# Mutations in a nanobody designed against a Pseudomonadota nucleotidyltransferase

Target nucleotidyltransferase: MSRDWTFYLEDIVESSTRVLDYTRGMTLDTFRNNDLVVDAVLRNLEVIGEAAKRLPKEARIAMPDIEWAKAAAFRDVIAHHYFGLNIGIVWDVVENKIPDIARSANALLKKVKSKNS

Starting nanobody, numbered sequentially along the chain: QVQLVESGGRLVQTGGSLRLSCAASGDTFSIILIGWFRQAPGKEREFVAAIDWRDGYTYYADSVAGRFTISRDNAKNTVALQMNSLKPEDTAIYYCAAAARISETRTEVYWGQGTQVTVSS

Computed backbone of the complex, before any changes:
């Protein structure tokens, strides 16, 4: 097993957890009116996207419910947000994608760590 | 405040190439993204391409991916759009746009005046 891709999985777990923590209890309206939280979420989506590009096929197969090609493109959301092209695109990712990513990535990370200990 | 000045628009033949330039001035450290939009007569302004000011990551609309290349000249605070394999549907006024942070929590979009690109048959 490669140590390198475990680091990318850890990044995904950490950043997706941060997104959920930052947005806990929010609605689209409260989220879009809090530019500090929006900026923090966008930075973590960037990390998730870059890490997703680095996941090997074996890791992606172990998380079959996640559309990893779409996660790898999360950075594209940043341009759409800052230029006002799709209001709510970031919130759609937070609400409809991040919980599943966090759950699946965390489950795999625990499995990999228990196998190595 | 950010000021943007486009240049390079002209008439070219289908299949031809053209390079647009956008010079940024003013508070350029505040820029997050800078890029290009276009607007054909009677149509809404549409996104073309952008570049992340911090690390150079690029974004492209599907309609131009593979044909257009955005790049940054760090020494001159300029952004260029290299347009290859031009089609009549690329005919538009091309606008440079910058998303910039104006305070700790606010961003705004600044626009240039536009440069006309016309692609003939």
């Amino acid at each position: 097993m490669s140590r390198d891709w475990t680091f990318y999985l850890e990044d995904i777990v950490e950043s997706s957890t941060r997104v959920l923590d930052y947005t806990r209890g929010m609605t689209l309206d409260t989220f879009r009116n809090n530019d500090l939280v929006v900026d923090a979420v966008l930075r973590n989506l960037e990390v998730i996207g870059e890490a997703a590009k680095r996941l090997p096929k074996e890791a992606r197969i172990a998380m079959p419910d996640i559309e990893w090609a779409k996660a790898a493109a999360f950075r594209d959301v940043i341009a759409h947000h800052y230029f006002g092209l799709n209001i709510g695109i970031v919130w759609d990712v937070v609400e409809n994608k991040i919980p599943d990513i966090a759950r699946s990535a965390n489950a795999l990370l625990k499995k990999v760590k228990s196998k190595n200990s | 405040q950010v000021q943007l000045v486009e240049s390079g628009g002209r008439l070219v033949q289908t299949g031809g190439s053209l390079r647009l330039s956008c010079a940024a001035s003013g508070d350029t450290f505040s820029i997050i993204l800078i890029g290009w939009f276009r607007q054909a007569p009677g149509k809404e302004r549409e996104f073309v391409a952008a570049i992340d000011w911090r690390d150079g990551y690029t974004y492209y609309a599907d309609s131009v991916a593979g044909r257009f290349t955005i790049s940054r000249d760090n020494a001159k605070n300029t952004v260029a759009l290299q347009m290859n394999s031009l089609k009549p549907e690329d005919t538009a006024i091309y606008y440079c746009a910058a998303a910039a942070r104006i305070s700790e929590t606010r961003t705004e979009v600044y626009w240039g005046q536009g440069t006309q690109v016309t692609v003939s048959s």

All structures and outcomes were computed, not measured, with each effect obtained by comparing predicted interfaces.

Trial 1. Y57A and Y59G were introduced into CDR2 of the starting nanobody, which served as the first reference (the best design so far). Y57 had rested against target R75, and Y59 against target R75, D76 and A79. The prediction was that the pair greatly reduced binding. The variant could not be placed reliably on the target. Alanine and glycine offer almost none of a tyrosine ring's surface, so the loop probably lost its grip on this helical patch, although the two effects could not be separated.

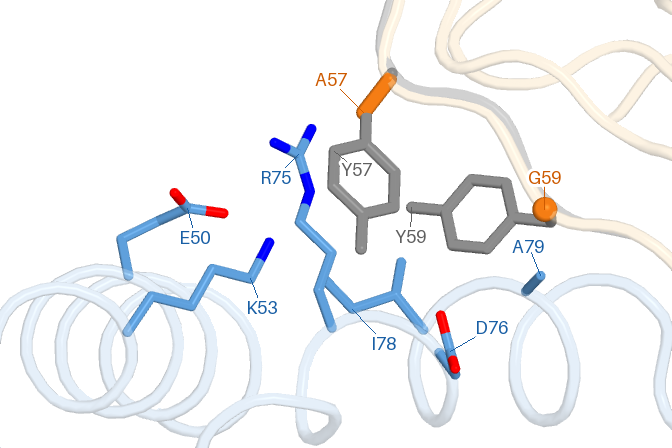
Y57A and Y59G, laid onto the earlier design's pose near target R75, D76 and A79, with old side chains in gray, new ones in orange and target residues in blue. Only one of the repeated predictions is pictured each time, with dashes for its possible hydrogen bonds; only those that persist from model to model count as bonds in the text.

Trial 2. The same CDR2 tyrosines, which together covered target R75, D76 and A79, were changed by Y57Q and Y59D. The variant's predicted affinity was far lower than that of the reference, and no dependable binding mode emerged. Flexible or short polar side chains may have been poor substitutes for flat rings lying along an arginine. An aspartate at position 59 would also have brought negative charge close to target D76.

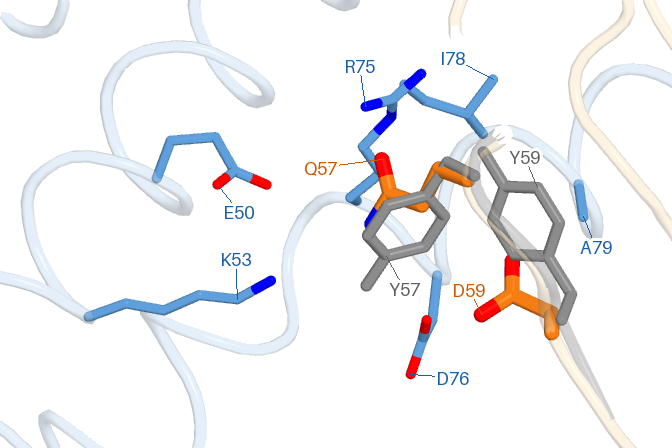
Y57Q and Y59D, laid onto the earlier design's pose, with target K53, R75, D76 and A79.

Trial 3. Y57I in CDR2 was combined with R106S in CDR3. Y57 had lain against target R75, while R106 had only grazed target D35. Modelled affinity fell steeply relative to the reference, and the position of the nanobody became uncertain. Since Y59 was retained and R106 had made so little contact, the loss of Y57 was the more likely cause. However, removing a positive charge near an acidic target residue could also have contributed.

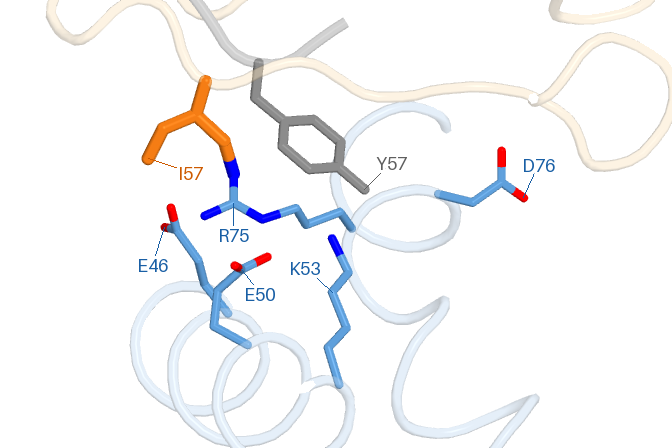
Y57I with target E46, E50, K53, R75 and D76.

Trial 4. I32Q altered a CDR1 residue that had packed against target Y82. Predicted binding was lower. Q32 stayed against Y82 and added a hydrogen bond to it. Elsewhere, binder T105 came into contact with target L36, while framework F47 lost its packing with target F83. The new hydrogen bond may not have repaid the cost of taking an amide out of water and giving up a nonpolar partner for the tyrosine ring.

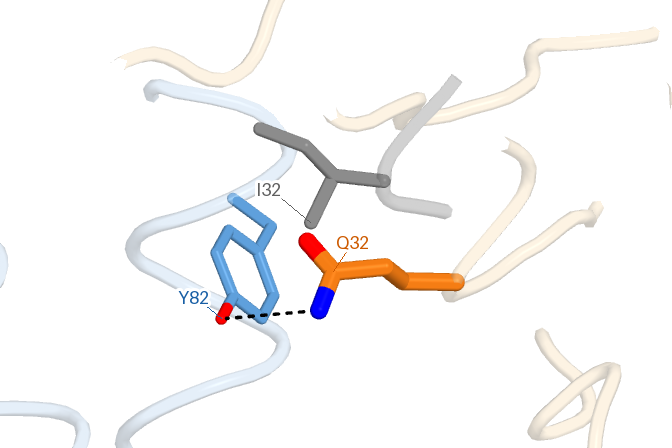
I32Q with target Y82.

Trial 5. T105V changed a CDR3 residue that had made only glancing contact with target D35. The mutation was predicted to enhance binding. V105 settled against target D35, L36 and D39. Valine has nearly the shape of threonine, with a methyl group in place of the hydroxyl, which probably suited L36 and the nonpolar portions of the flanking aspartates. The variant became the reference.

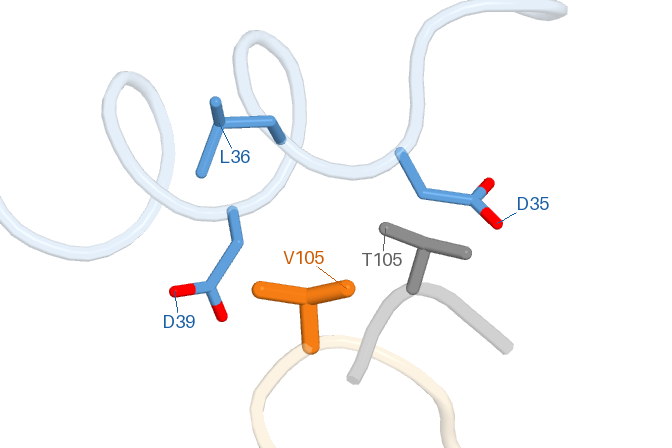
T105V with target D35, L36 and D39.

Trial 6. Y57T and Y59N replaced the CDR2 tyrosines that had packed on target R75 and, in the case of Y59, on D76 and A79. Compared with the new reference, the variant's expected affinity was much lower, and it had no trustworthy placement. Both new residues could form hydrogen bonds, but they were probably too short and polar to cover the same surface. V105 was not carrying enough of the modelled interface to offset the change.

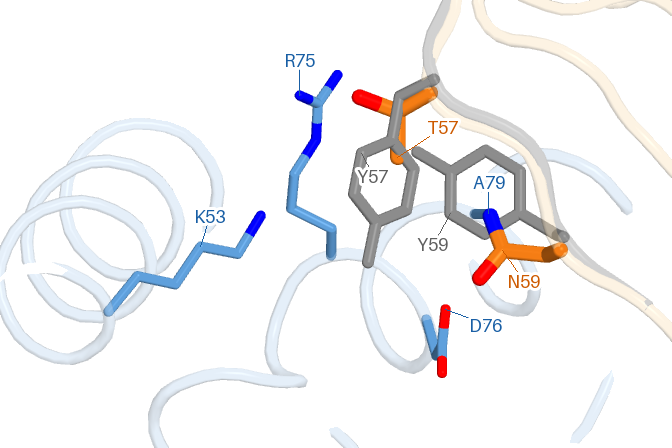
Y57T and Y59N, laid onto the earlier design's pose, with target K53, R75, D76 and A79.

Trial 7. T107V was made in CDR3, where the threonine had packed against target Y82. Computed affinity fell sharply relative to the reference, and the complex could no longer be modelled with confidence. The contacts did not explain so large a response to exchanging a hydroxyl for a methyl group.

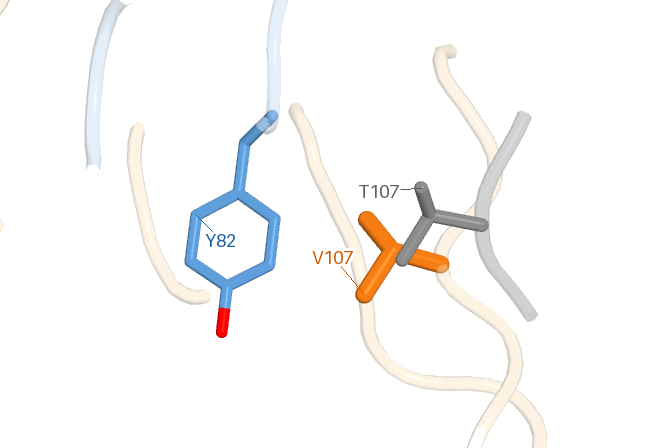
T107V with target Y82.

Trial 8. D52N and Y59I were combined in CDR2. D52 had formed a salt bridge with target R75, and Y59 had packed against target R75, D76 and A79. Predicted binding was higher. N52 made only marginal contact with R75, and I59 packed against D76 alone, but binder Y57 gained a hydrogen bond to D76. The smaller residue at 59 may have allowed Y57 to settle more favorably. Neutralizing D52 may also have eased repulsion from target E46, which lay close to it in the starting design. Neither mutation could be credited separately, and both were carried into the new reference.

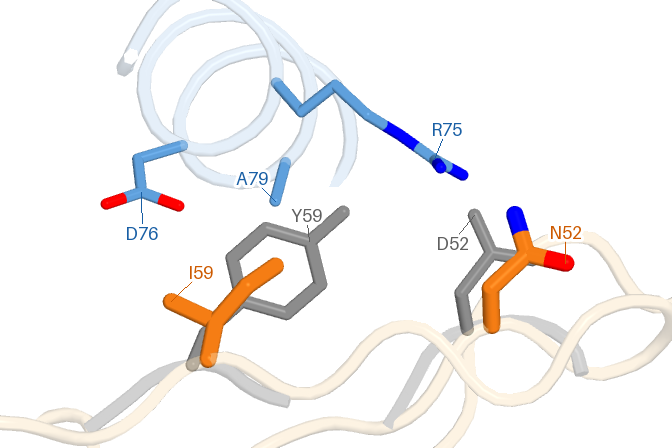
D52N and Y59I with target R75, D76 and A79.

Trial 9. T107V was tested again, now alongside N52 and I59, at the CDR3 position that contacted target Y82. The mutation was predicted to do essentially nothing to binding. V107 packed against Y82 as the threonine had, while binder A99 lost its contact with that residue. The contrast with trial 7 suggested that tolerance of valine depended on the rest of the interface, or that the earlier prediction had been fragile. The reference was kept.

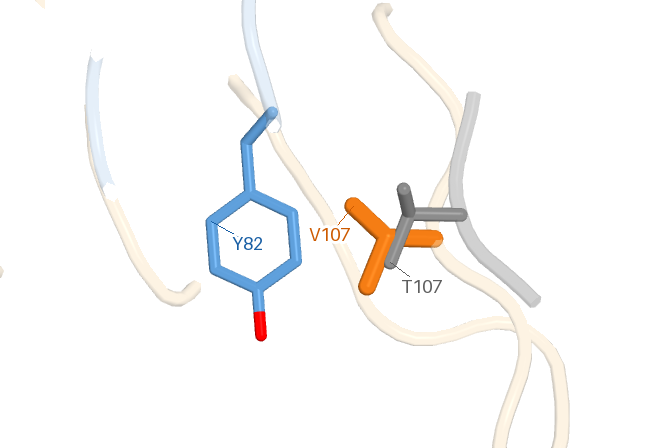
T107V beside target Y82.

Trial 10. N52L in CDR2 was paired with A97G at the base of CDR3. N52 had only brushed target R75, and A97 had been similarly peripheral to target F83. The variant's modelled affinity was lower than that of the reference. L52 packed against target I78, and G97 remained at the margin of F83. Binder R54 formed a salt bridge with target E46 but also approached the positively charged target residues R43 and R75, and binder F47, A50 and A99 lost their packing with F83. Charge repulsion or a more flexible CDR3 could have outweighed the new leucine contact, but the cost could not be assigned to either mutation.

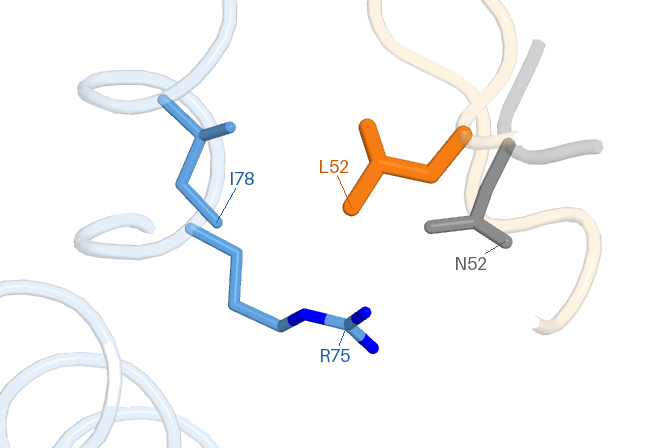
N52L with target R75 and I78.

Trial 11. N52Y in CDR2 was combined with T107V in CDR3. N52 had scarcely reached target R75, and T107 had rested on target Y82. Predicted affinity rose relative to the reference. Y52 packed against target R75 and A79 and hydrogen-bonded to the backbone of both, while V107 kept the contact with Y82. Because T107V alone had been neutral on the same reference, the tyrosine was the likely source of the gain, with a ring to cover the helix and a hydroxyl able to reach its backbone. Binder F47, A50 and A99 again lost their packing with target F83, so that loss alone probably did not account for trial 10. Both mutations were carried forward.

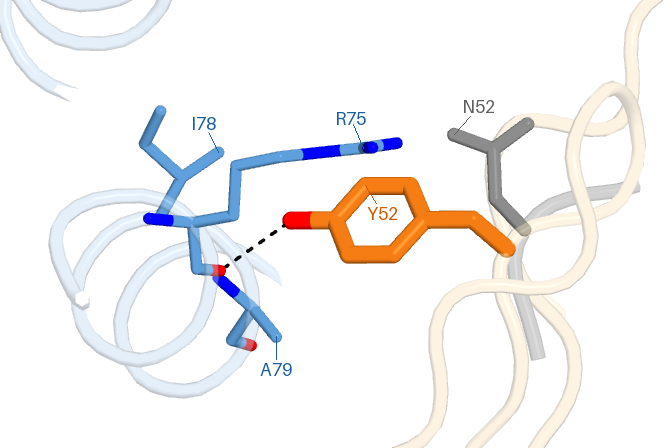
N52Y with target R75, I78 and A79.

Trial 12. L33F in CDR1 was made together with Y57N in CDR2. L33 had sat among target A79, Y82 and F83, while Y57 had packed against target R75 and D76 and hydrogen-bonded to D76. Expected binding was far lower, and no well-defined complex was obtained. Phenylalanine may have crowded a site that leucine already filled, and asparagine was probably too short to reproduce the contacts of Y57. Either mutation might have been sufficient.

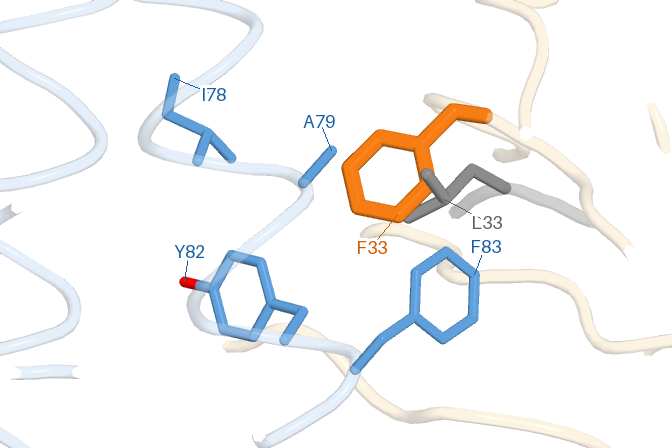
L33F with target I78, A79, Y82 and F83.

Trial 13. G35D changed a binder glycine at the end of CDR1 that had been in faint contact with target F83. The mutation was predicted to reduce binding severely, leaving the nanobody without a reliable position. The aspartate probably added both bulk and a poorly solvated charge beside the phenylalanine ring. Glycine may have mattered here chiefly for the space it left open.

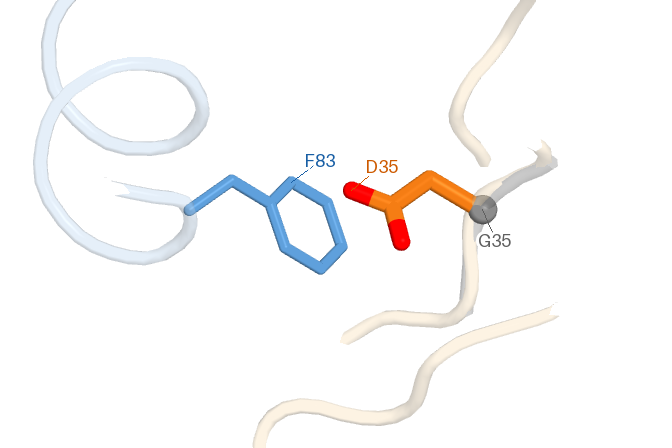
Binder G35D, laid onto the earlier design's pose, with target F83.

Trial 14. A98Q altered a CDR3 residue that had likewise lain at the fringe of target F83. The variant's computed affinity was about the same as that of the reference. Q98 made no consistent contact with the target, suggesting that the longer polar side chain was accommodated away from the interface. The mutation was not retained.

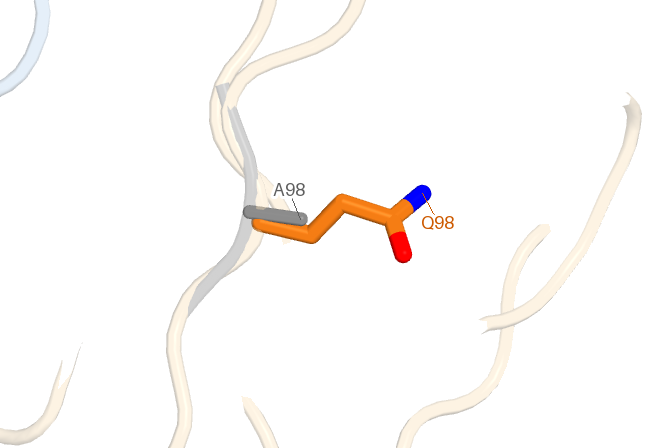
A98Q, with no target residue close enough to be drawn.

Trial 15. Y52R and Y57F were introduced into CDR2. Y52 had packed against target R75 and A79 and bonded to their backbone, and Y57 had packed against target R75 and D76, with a hydrogen bond to the latter. Predicted affinity fell far below that of the reference, and the binding mode was unresolved. Arginine would have placed a positive charge beside R75, while phenylalanine kept the ring but lacked the hydroxyl for bonding to D76. The pair did not establish whether phenylalanine alone would be tolerated.

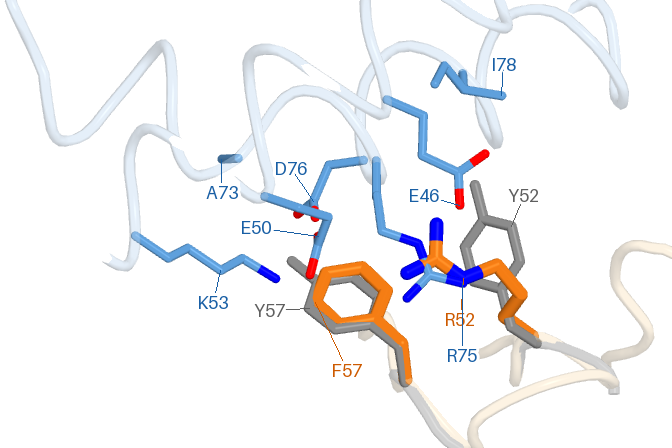
Y52R and Y57F, laid onto the earlier design's pose, with target E46, E50, R75, D76 and I78.

Trial 16. Y52N in CDR2 and V105T in CDR3 restored earlier residues. Y52 had engaged target R75 and A79 through packing and backbone hydrogen bonds, and V105 had packed against target D35, L36 and D39. Modelled binding was much lower. The nanobody adopted a different pose, in which N52 hydrogen-bonded to target Y22 and T105 lay lightly against target G25. Together with trials 5 and 11, this suggested that Y52 and V105 helped hold the nanobody at its site. The reference was unchanged.

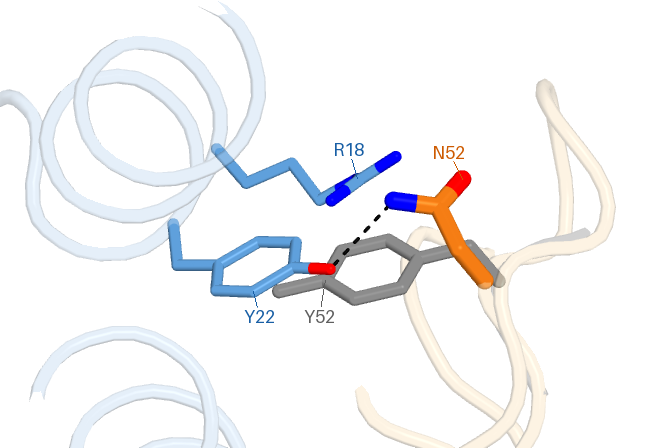
Y52N, with the old binder laid onto the new pose, beside target R18 and Y22.

The best design was that of trial 11, which differed from the start by D52Y, Y59I, T105V and T107V. Its interface was modelled with confidence, and its predicted binding was far better than that of the starting nanobody.

Final nanobody: QVQLVESGGRLVQTGGSLRLSCAASGDTFSIILIGWFRQAPGKEREFVAAIYWRDGYTIYADSVAGRFTISRDNAKNTVALQMNSLKPEDTAIYYCAAAARISEVRVEVYWGQGTQVTVSS

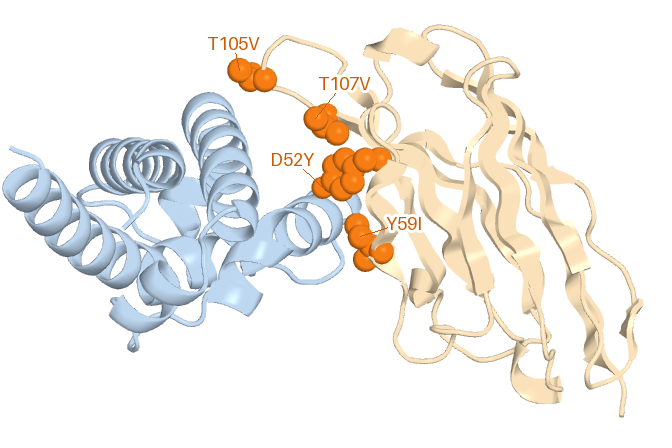
The whole final complex, with the target in pale blue, the binder in pale orange and the side chains that differ from the start as orange spheres.

The predictions favored a binder that covered three patches of the target. At the helical stretch containing R75, D76 and A79, they favored tyrosines at binder positions 52 and 57, which combined packing with hydrogen bonds, supported by a salt bridge from binder D55 to R75. Isoleucine served at position 59. Every variant that replaced Y57 lost its reliable pose, although each also carried a second mutation.

At target Y82, F83 and L85, the favored surface was largely nonpolar, formed by binder I32, L33, V107 and V109 and by framework F37 and F47, with glycine at binder position 35. At target D35, L36 and D39, the predictions favored valine over threonine at binder position 105, flanked in the final model by salt bridges from binder R101 to D39 and R106 to D35.

The changes to avoid, on these predictions, were a polar amide at binder position 32, an aspartate at binder position 35, and small or polar replacements for both original CDR2 tyrosines. An added hydrogen bond or nonpolar contact did not by itself ensure better predicted binding.